Mutating a helical minibinder against HSDR_N

The target is the type I restriction enzyme R protein N terminus (HSDR_N) from Bacillota.

Target sequence: MKKEFYQRKINDIITKCPIEAGVEILVYRLLDECIDDTKLSLVDINRIWKNQDERLITDGGVPDIAVLSNDFVFKDTDKGKCYGFVEVKSTEISLRETEKFLGESKNVEHFIYTNGLVWKYYKGNKLEKEYNLIKGKKLPYSISPVEIDEHEFIELQSFIKTIKWNN

Starting binder sequence: SKAEFELLRSMVMRKIRAELKAELQRRGVSPERTAEILEKVQDILQDITDPMVEAAEEEDKEAYERYGQ

Modelled complex:
């Protein structure tokens, strides 16, 4: 994904409708371009109800996005695996290790935590990579447009392409 | 709904931030210190409001399950 496209979209969210749902759409688009879909399935699971599929339910509830094996079949625990989760927050929320975060991240090898501006990757429940995409500093709840750091944005995408989800 | 609560929170917090920033500037607080104070306020307000957003999300999911089948 080009930096200019991401920057335009994230600024549209900040200024026009600053809710988590918009960030999730943009995050999904970026991940979908980076993850090899011939081997992995990227699926929005945010709307799954209680008592759906135990592989997708955590002590923190149901995460926003799952990275699944291609043979995963809903409610068939003999078919497929969940390799990791992605939790998305609105651009106005700082990424903190809340009880929800801890419950969602503790039992998966691969976990991405992002508000669209900061991206954190946890491997084995340990923070391994962090990318701050903003040039300079965004004050909390500011409506000022952000500038995306091209180097950080390229590094983020390159890193996501290297994640071995099925290990 | 979760989305309505997020928008309400955003609107209220943007106003609080703007007023607090203006007051700190009137008192001659540096831009760097102002940013630190606003970040601490953000953390406190997230602690207060995050459980409410999570409860709204759960209510949405339960309402959909009840009316969906």

All structures and changes in binding described here come from computation, not from measurement.

1. With E6Y+R14I, the binder is predicted to bind far more weakly than its parent, the starting design. Both positions lie in helix 1, where E6 rests against target I19 and E20 and hydrogen-bonds to the E20 backbone. Binder R14 forms a salt bridge with target E92, bonds to the backbone of target I14 and lies against P18, Y141 and I143. The variant cannot be placed reliably on the target, so its contacts are unknown.

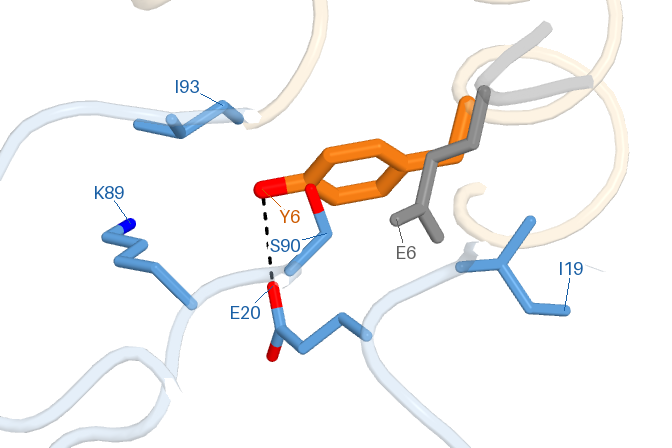
E6Y near target I19, E20 and K89, with the old side chain in gray, the new one in orange and target residues in blue. The close-ups each come from a single predicted structure, whose polar contacts are dashed; the text follows the consensus of the predictions, so the two can differ.

2. Computed binding goes down with K2N+M13L+Q46T. In the parent, K2 pairs with target E20 and M13 leans on target Y141, while Q46, in helix 2, hydrogen-bonds to target S94. No dependable model of the new complex emerges. Asparagine lacks the charge of lysine and threonine the reach of glutamine, but any of the mutations could be responsible.

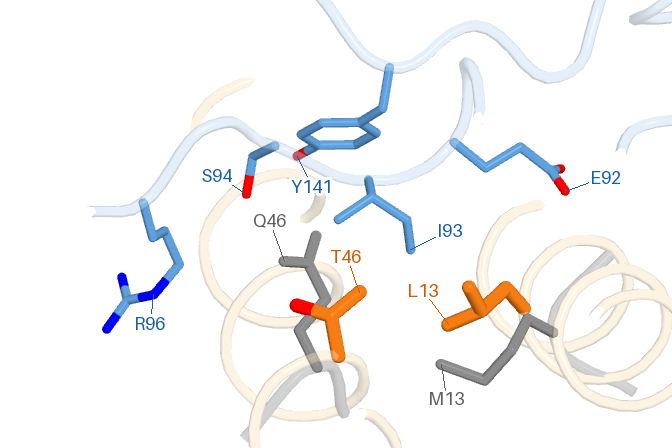
Q46T and M13L with target I93, S94 and Y141.

3. L38F+E39Y+K61Y leaves the modelled interaction about as strong as before. In helix 2, F38 covers target L139 and P140 as leucine does. Y39 trades a salt bridge with target K137 for a hydrogen bond to the K138 backbone, and Y61 reaches the backbone of target N46, which lysine only grazes. The aromatic rings seem to fit without a net benefit, and the parent is kept.

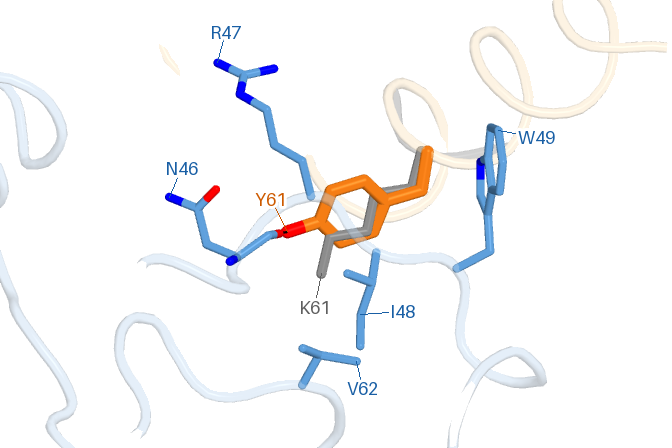
K61Y beside target N46, I48 and W49.

4. R14I alone is predicted to bind worse. Isoleucine can supply neither the charge that pairs with target E92 nor a side-chain hydrogen bond to the backbone of target I14, and the binder's placement again becomes uncertain. This suggests that the site favors a long, positive side chain. The drop is smaller than in variant 1, so E6Y probably adds a cost there.

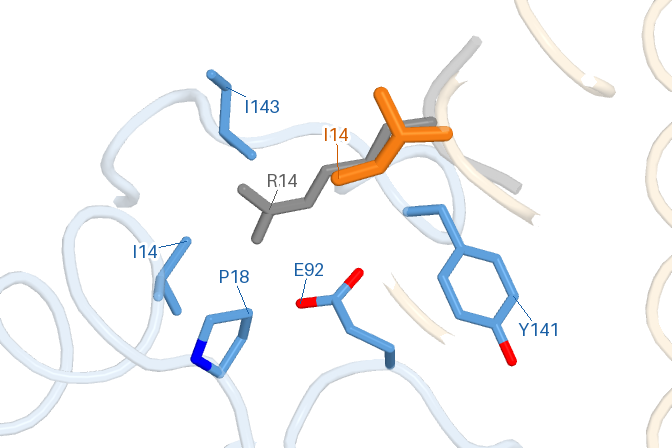
R14I among target I14, P18, E92, Y141 and I143.

5. For K2H+E39V+E65K, computed binding is essentially unchanged. H2 still touches target E20 without the salt bridge, V39 gives up the bridge to target K137, and K65 lies on target W49 as glutamate does. New contacts from binder D50 and E54 to target T98 may compensate, or the lost charge pairs may be worth little. The mutations are not retained.

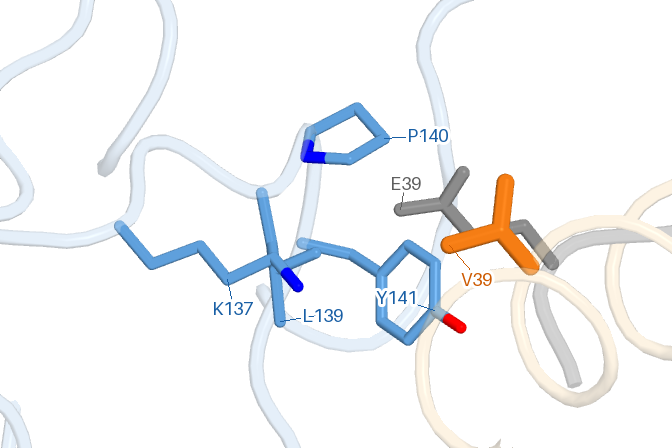
E39V near target K137, L139, P140 and Y141.

6. Y64F is predicted to bind about as well as the parent. Near the end of helix 2, either ring rests against target W49. The tyrosine hydroxyl therefore appears to contribute little, and the parent stays as it is.

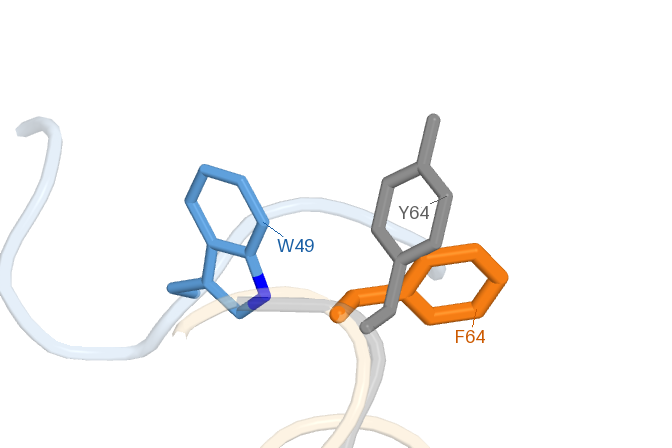
Y64F next to target W49.

7. I44V is computed to be neutral. This helix 2 isoleucine has no consistent contact with the target, and valine only brushes target R96. Trimming one carbon at such a marginal position plausibly leaves the interface much as it was. The starting design remains the parent.

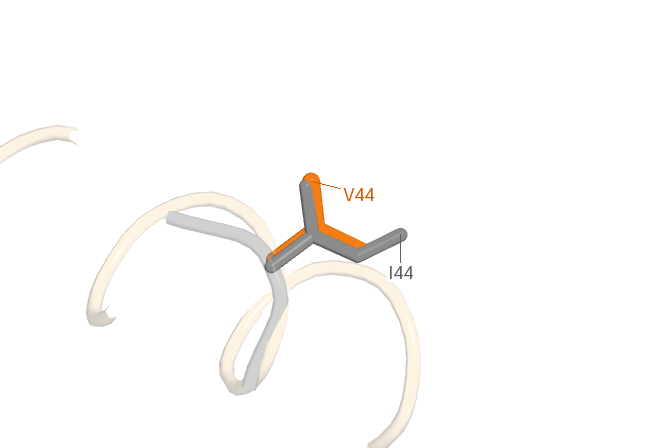
I44V, with no target residue close enough to be drawn.

8. With M13V+R17L+L38M, the modelled interaction gets stronger. Binder R17 stretches along target L139 to S142 and bonds to the P140 backbone, whereas L17 simply sits on P140 and Y141. V13 stays against target Y141 and M38 against target P140. A nonpolar side chain may suit these proline and tyrosine rings better than a charged one, although no mutation is isolated. This variant becomes the parent.

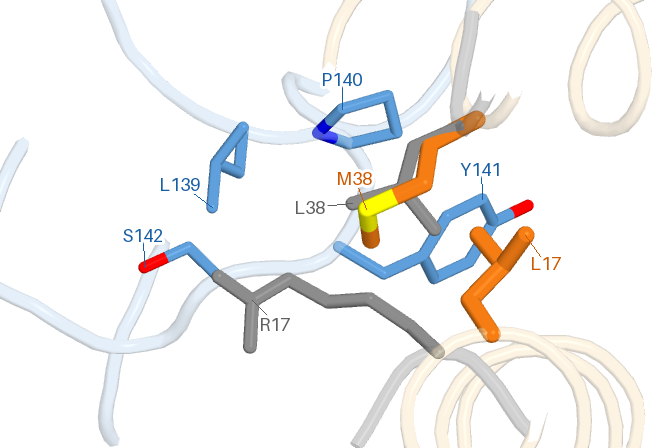
R17L and L38M by target L139, P140, Y141 and S142.

9. R14Y+E39G is computed to be highly unfavorable. It removes the charges that pair with target E92 and K137, and no reliable bound arrangement is found. Position 39 does without its salt bridge in variants 3 and 5, so suspicion falls on the loss of R14, although glycine may also destabilize helix 2.

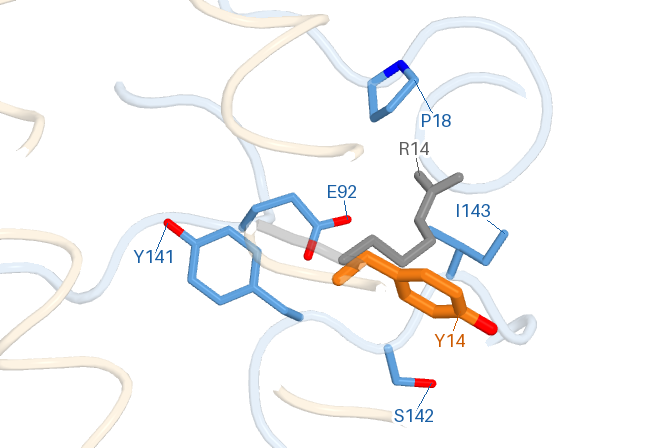
R14Y among target P18, E92, Y141 and I143.

10. Computed binding holds steady with E58D. The parent's glutamate, in helix 2, forms a salt bridge with target K50, while the shorter aspartate makes no lasting contact. That bridge appears dispensable, as charge pairs exposed to water often are. The mutation is not carried forward.

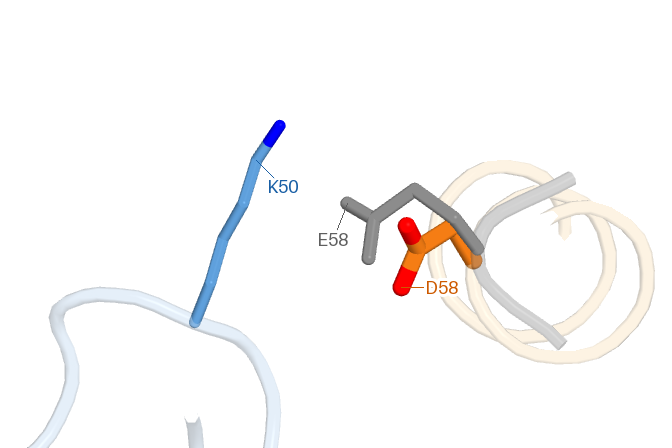
E58D near target K50.

11. V13M+L17F is predicted to bind more tightly. The restored M13 touches target Y141, and F17 takes over from leucine on target P140 and Y141. Binder R14 also regains its hydrogen bond to the backbone of target I14. An aromatic face is a good partner for proline and tyrosine rings, which may explain the gain, but the longer methionine could share the credit. Both mutations pass into the new parent.

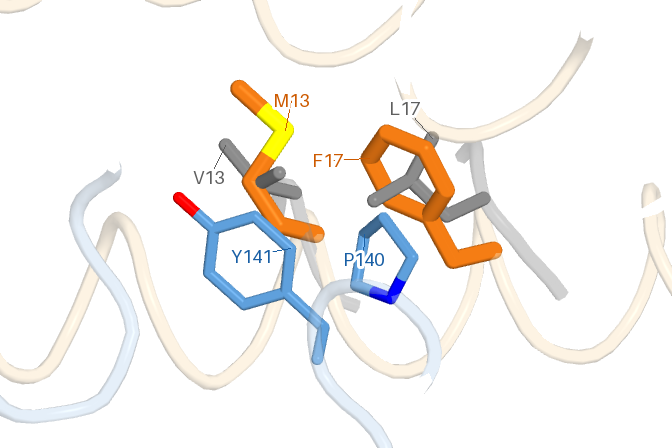
L17F and V13M with target P140 and Y141.

12. Q46Y+E65W makes the modelled interaction much weaker. Q46 bonds to the backbone of target S94, whereas Y46 lies against target E92 and I93 and bonds to Y141. Binder S10 and R14 both lose their polar contacts with target E92, perhaps because the bulky ring crowds that loop. At the helix end, W65 exchanges a backbone bond to target K50 for one to R47, and its share in the result is unclear.

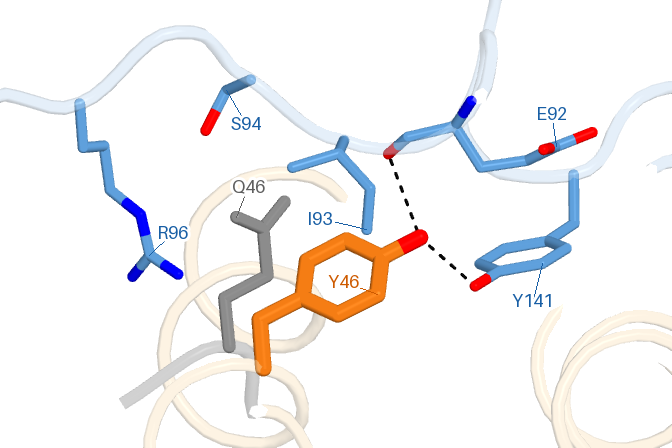
Q46Y beside target E92, I93, S94 and Y141.

13. The variant L7P+Q42H+D43A is predicted to bind worse. P7 keeps leucine's contact with target I19 but not with P18. H42 preserves the bond to the backbone of target E92, and A43 makes a main-chain bond to target R96. Binder S10 and R14, however, again lose their bonds to target E92. Proline may distort helix 1, though its effect cannot be separated from the others.

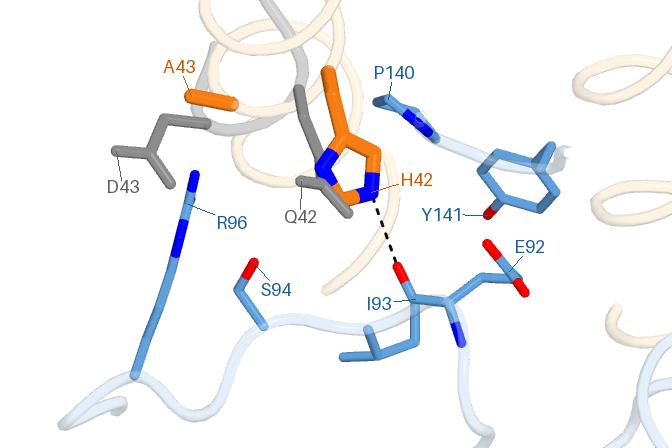
Q42H and D43A near target E92, S94, R96 and P140.

14. With R9P+Q42H+K61D, computed binding goes down. P9 lacks the arginine's contact with target I93, and D61 forfeits the lysine's hydrogen bond to target N46. H42 still bonds to the backbone of target E92, but binder S10 loses its bond to that residue. A proline within helix 1 is again a plausible cause, yet Q42H is also common to both variants.

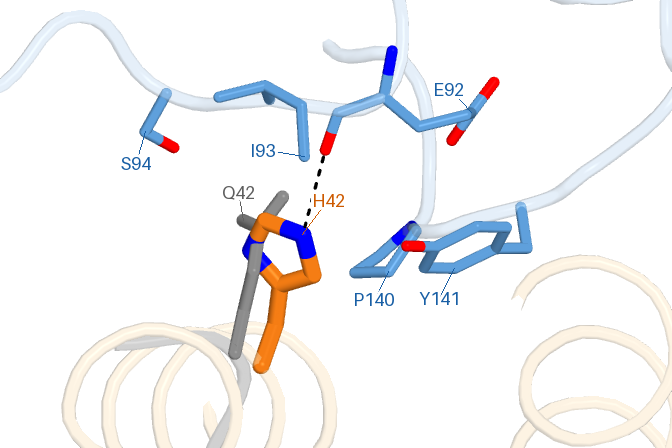
Q42H with target E92, P140 and Y141.

15. V53E is computed to be favorable. The valine, in helix 2, has no regular partner on the target, while glutamate forms a salt bridge with target K89 despite the nearby negative charge of target E20. Binder D43 also gains a bridge to target R96, although hydrogen bonds to target N46 disappear. The added charge pairing appears to outweigh these costs, and the variant becomes the parent.

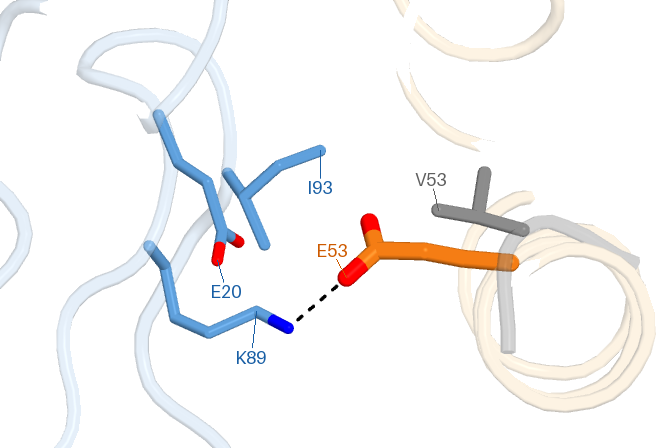
V53E near target E20, K89 and I93.

16. The modelled interaction gets weaker with R9I. Arginine reaches from helix 1 to target I93, whereas isoleucine only skims target Y141. The bonds from binder S10 and R14 to target E92 vanish too. The long side chain may help hold helix 1 against this loop, which would also fit the result with proline in variant 14.

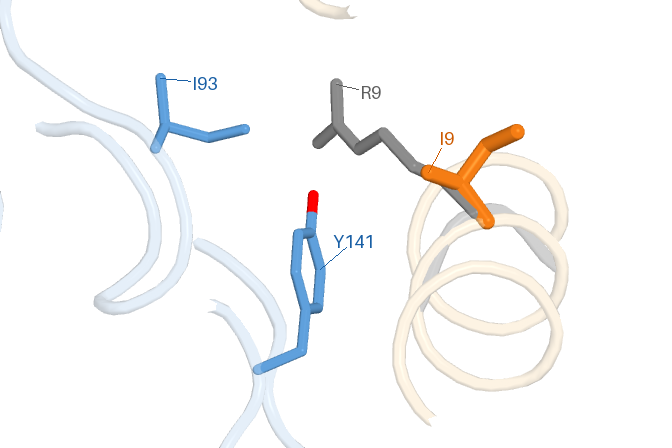
R9I with target I93 and Y141.

17. F17I is predicted to bind far more weakly. Phenylalanine lies against target P140 and Y141, but isoleucine hardly reaches them, and binder E39 also loses contact with P140. Nonpolar character alone is evidently not enough. Since leucine does make these contacts in variant 8, the likely problem is the shape of isoleucine, which branches close to the backbone.

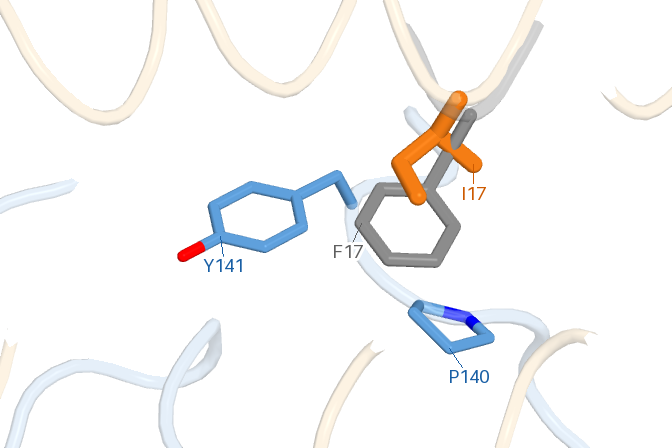
F17I beside target P140 and Y141.

18. For R9L+Q46Y+E54Q, computed binding goes down sharply. L9 no longer meets target I93, Y46 bonds to the backbone of target E92 instead of S94, and Q54 loses the hydrogen bond to target T98. The links from binder S10 and R14 to target E92 break, as does the bridge from binder D43 to target R96. The pattern echoes variants 12 and 16, so several mutations may contribute.

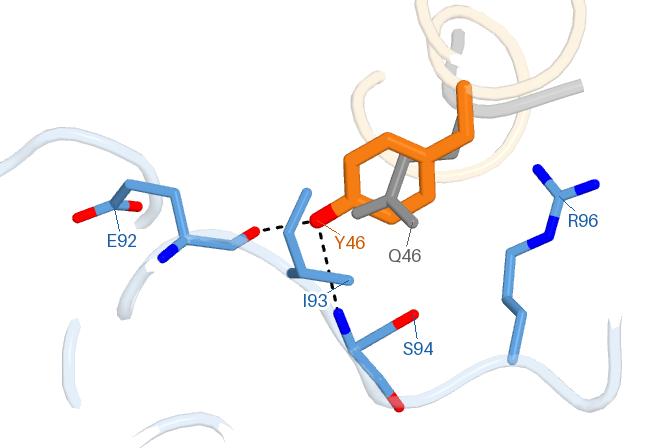
Q46Y among target E92, I93, S94 and R96.

19. E53W+K61F is predicted to bind much worse. Tryptophan gives up the salt bridge with target K89 and makes only glancing contact, while binder K2 loses its bridge to target E20. F61 settles against target W49 and K50, where the parent's lysine has no stable contact. In light of variant 15, replacing E53 with a bulky neutral ring is the likelier cause, though it is not tested alone.

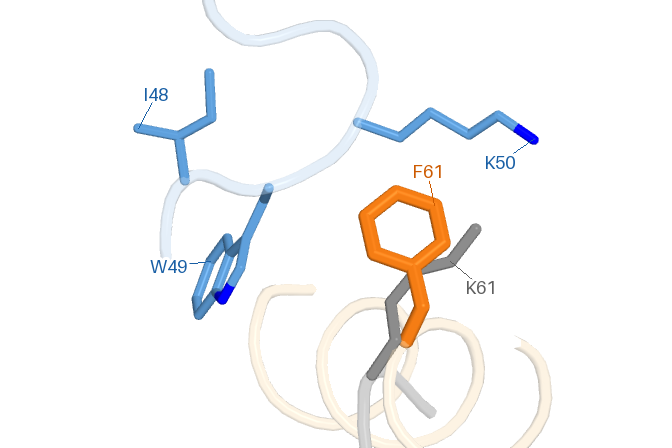
K61F near target I48, W49 and K50.

The best design overall is variant 15. It differs from the start by R17F+L38M+V53E and is predicted to bind far more tightly.

Final binder sequence: SKAEFELLRSMVMRKIFAELKAELQRRGVSPERTAEIMEKVQDILQDITDPMEEAAEEEDKEAYERYGQ

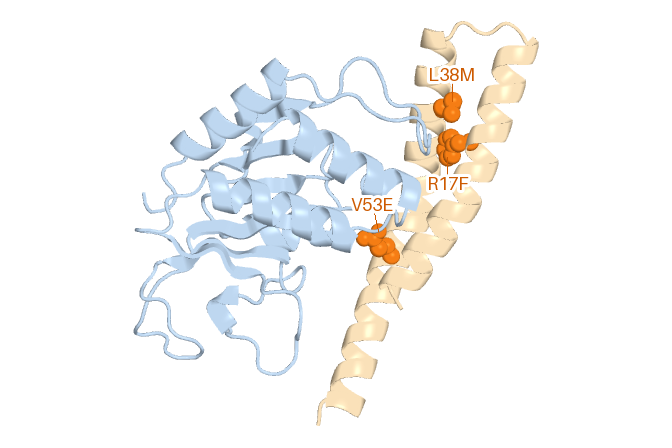
The whole final complex, with the target in pale blue, the binder in pale orange and the side chains that differ from the start as orange spheres.

The predictions favor a binder that covers target P140 and Y141 with nonpolar side chains of suitable shape, chiefly phenylalanine at position 17. Methionines at 13 and 38 flank it, although their separate contributions are unresolved. Along the target stretch from K89 to K100, the preference is for polar and charged partners. Single mutations support arginine at 14 for target E92, glutamate at 53 for target K89 and arginine at 9 against target I93. In the final model, binder S10 and Q42 also bond to target E92, binder Q46 bonds to the backbone of target S94, and binder D43, D47 and D50 pair with target R96.

The predictions argue against isoleucine at 9, 14 or 17 and against changes that disturb the bonds to target E92. On the less direct evidence of combined mutations, they also disfavor proline in helix 1, tyrosine at 46 and tryptophan at 53. Conservative changes at binder positions 44, 58 and 64 make little computed difference, and the salt bridges to target K50 and K137 appear optional.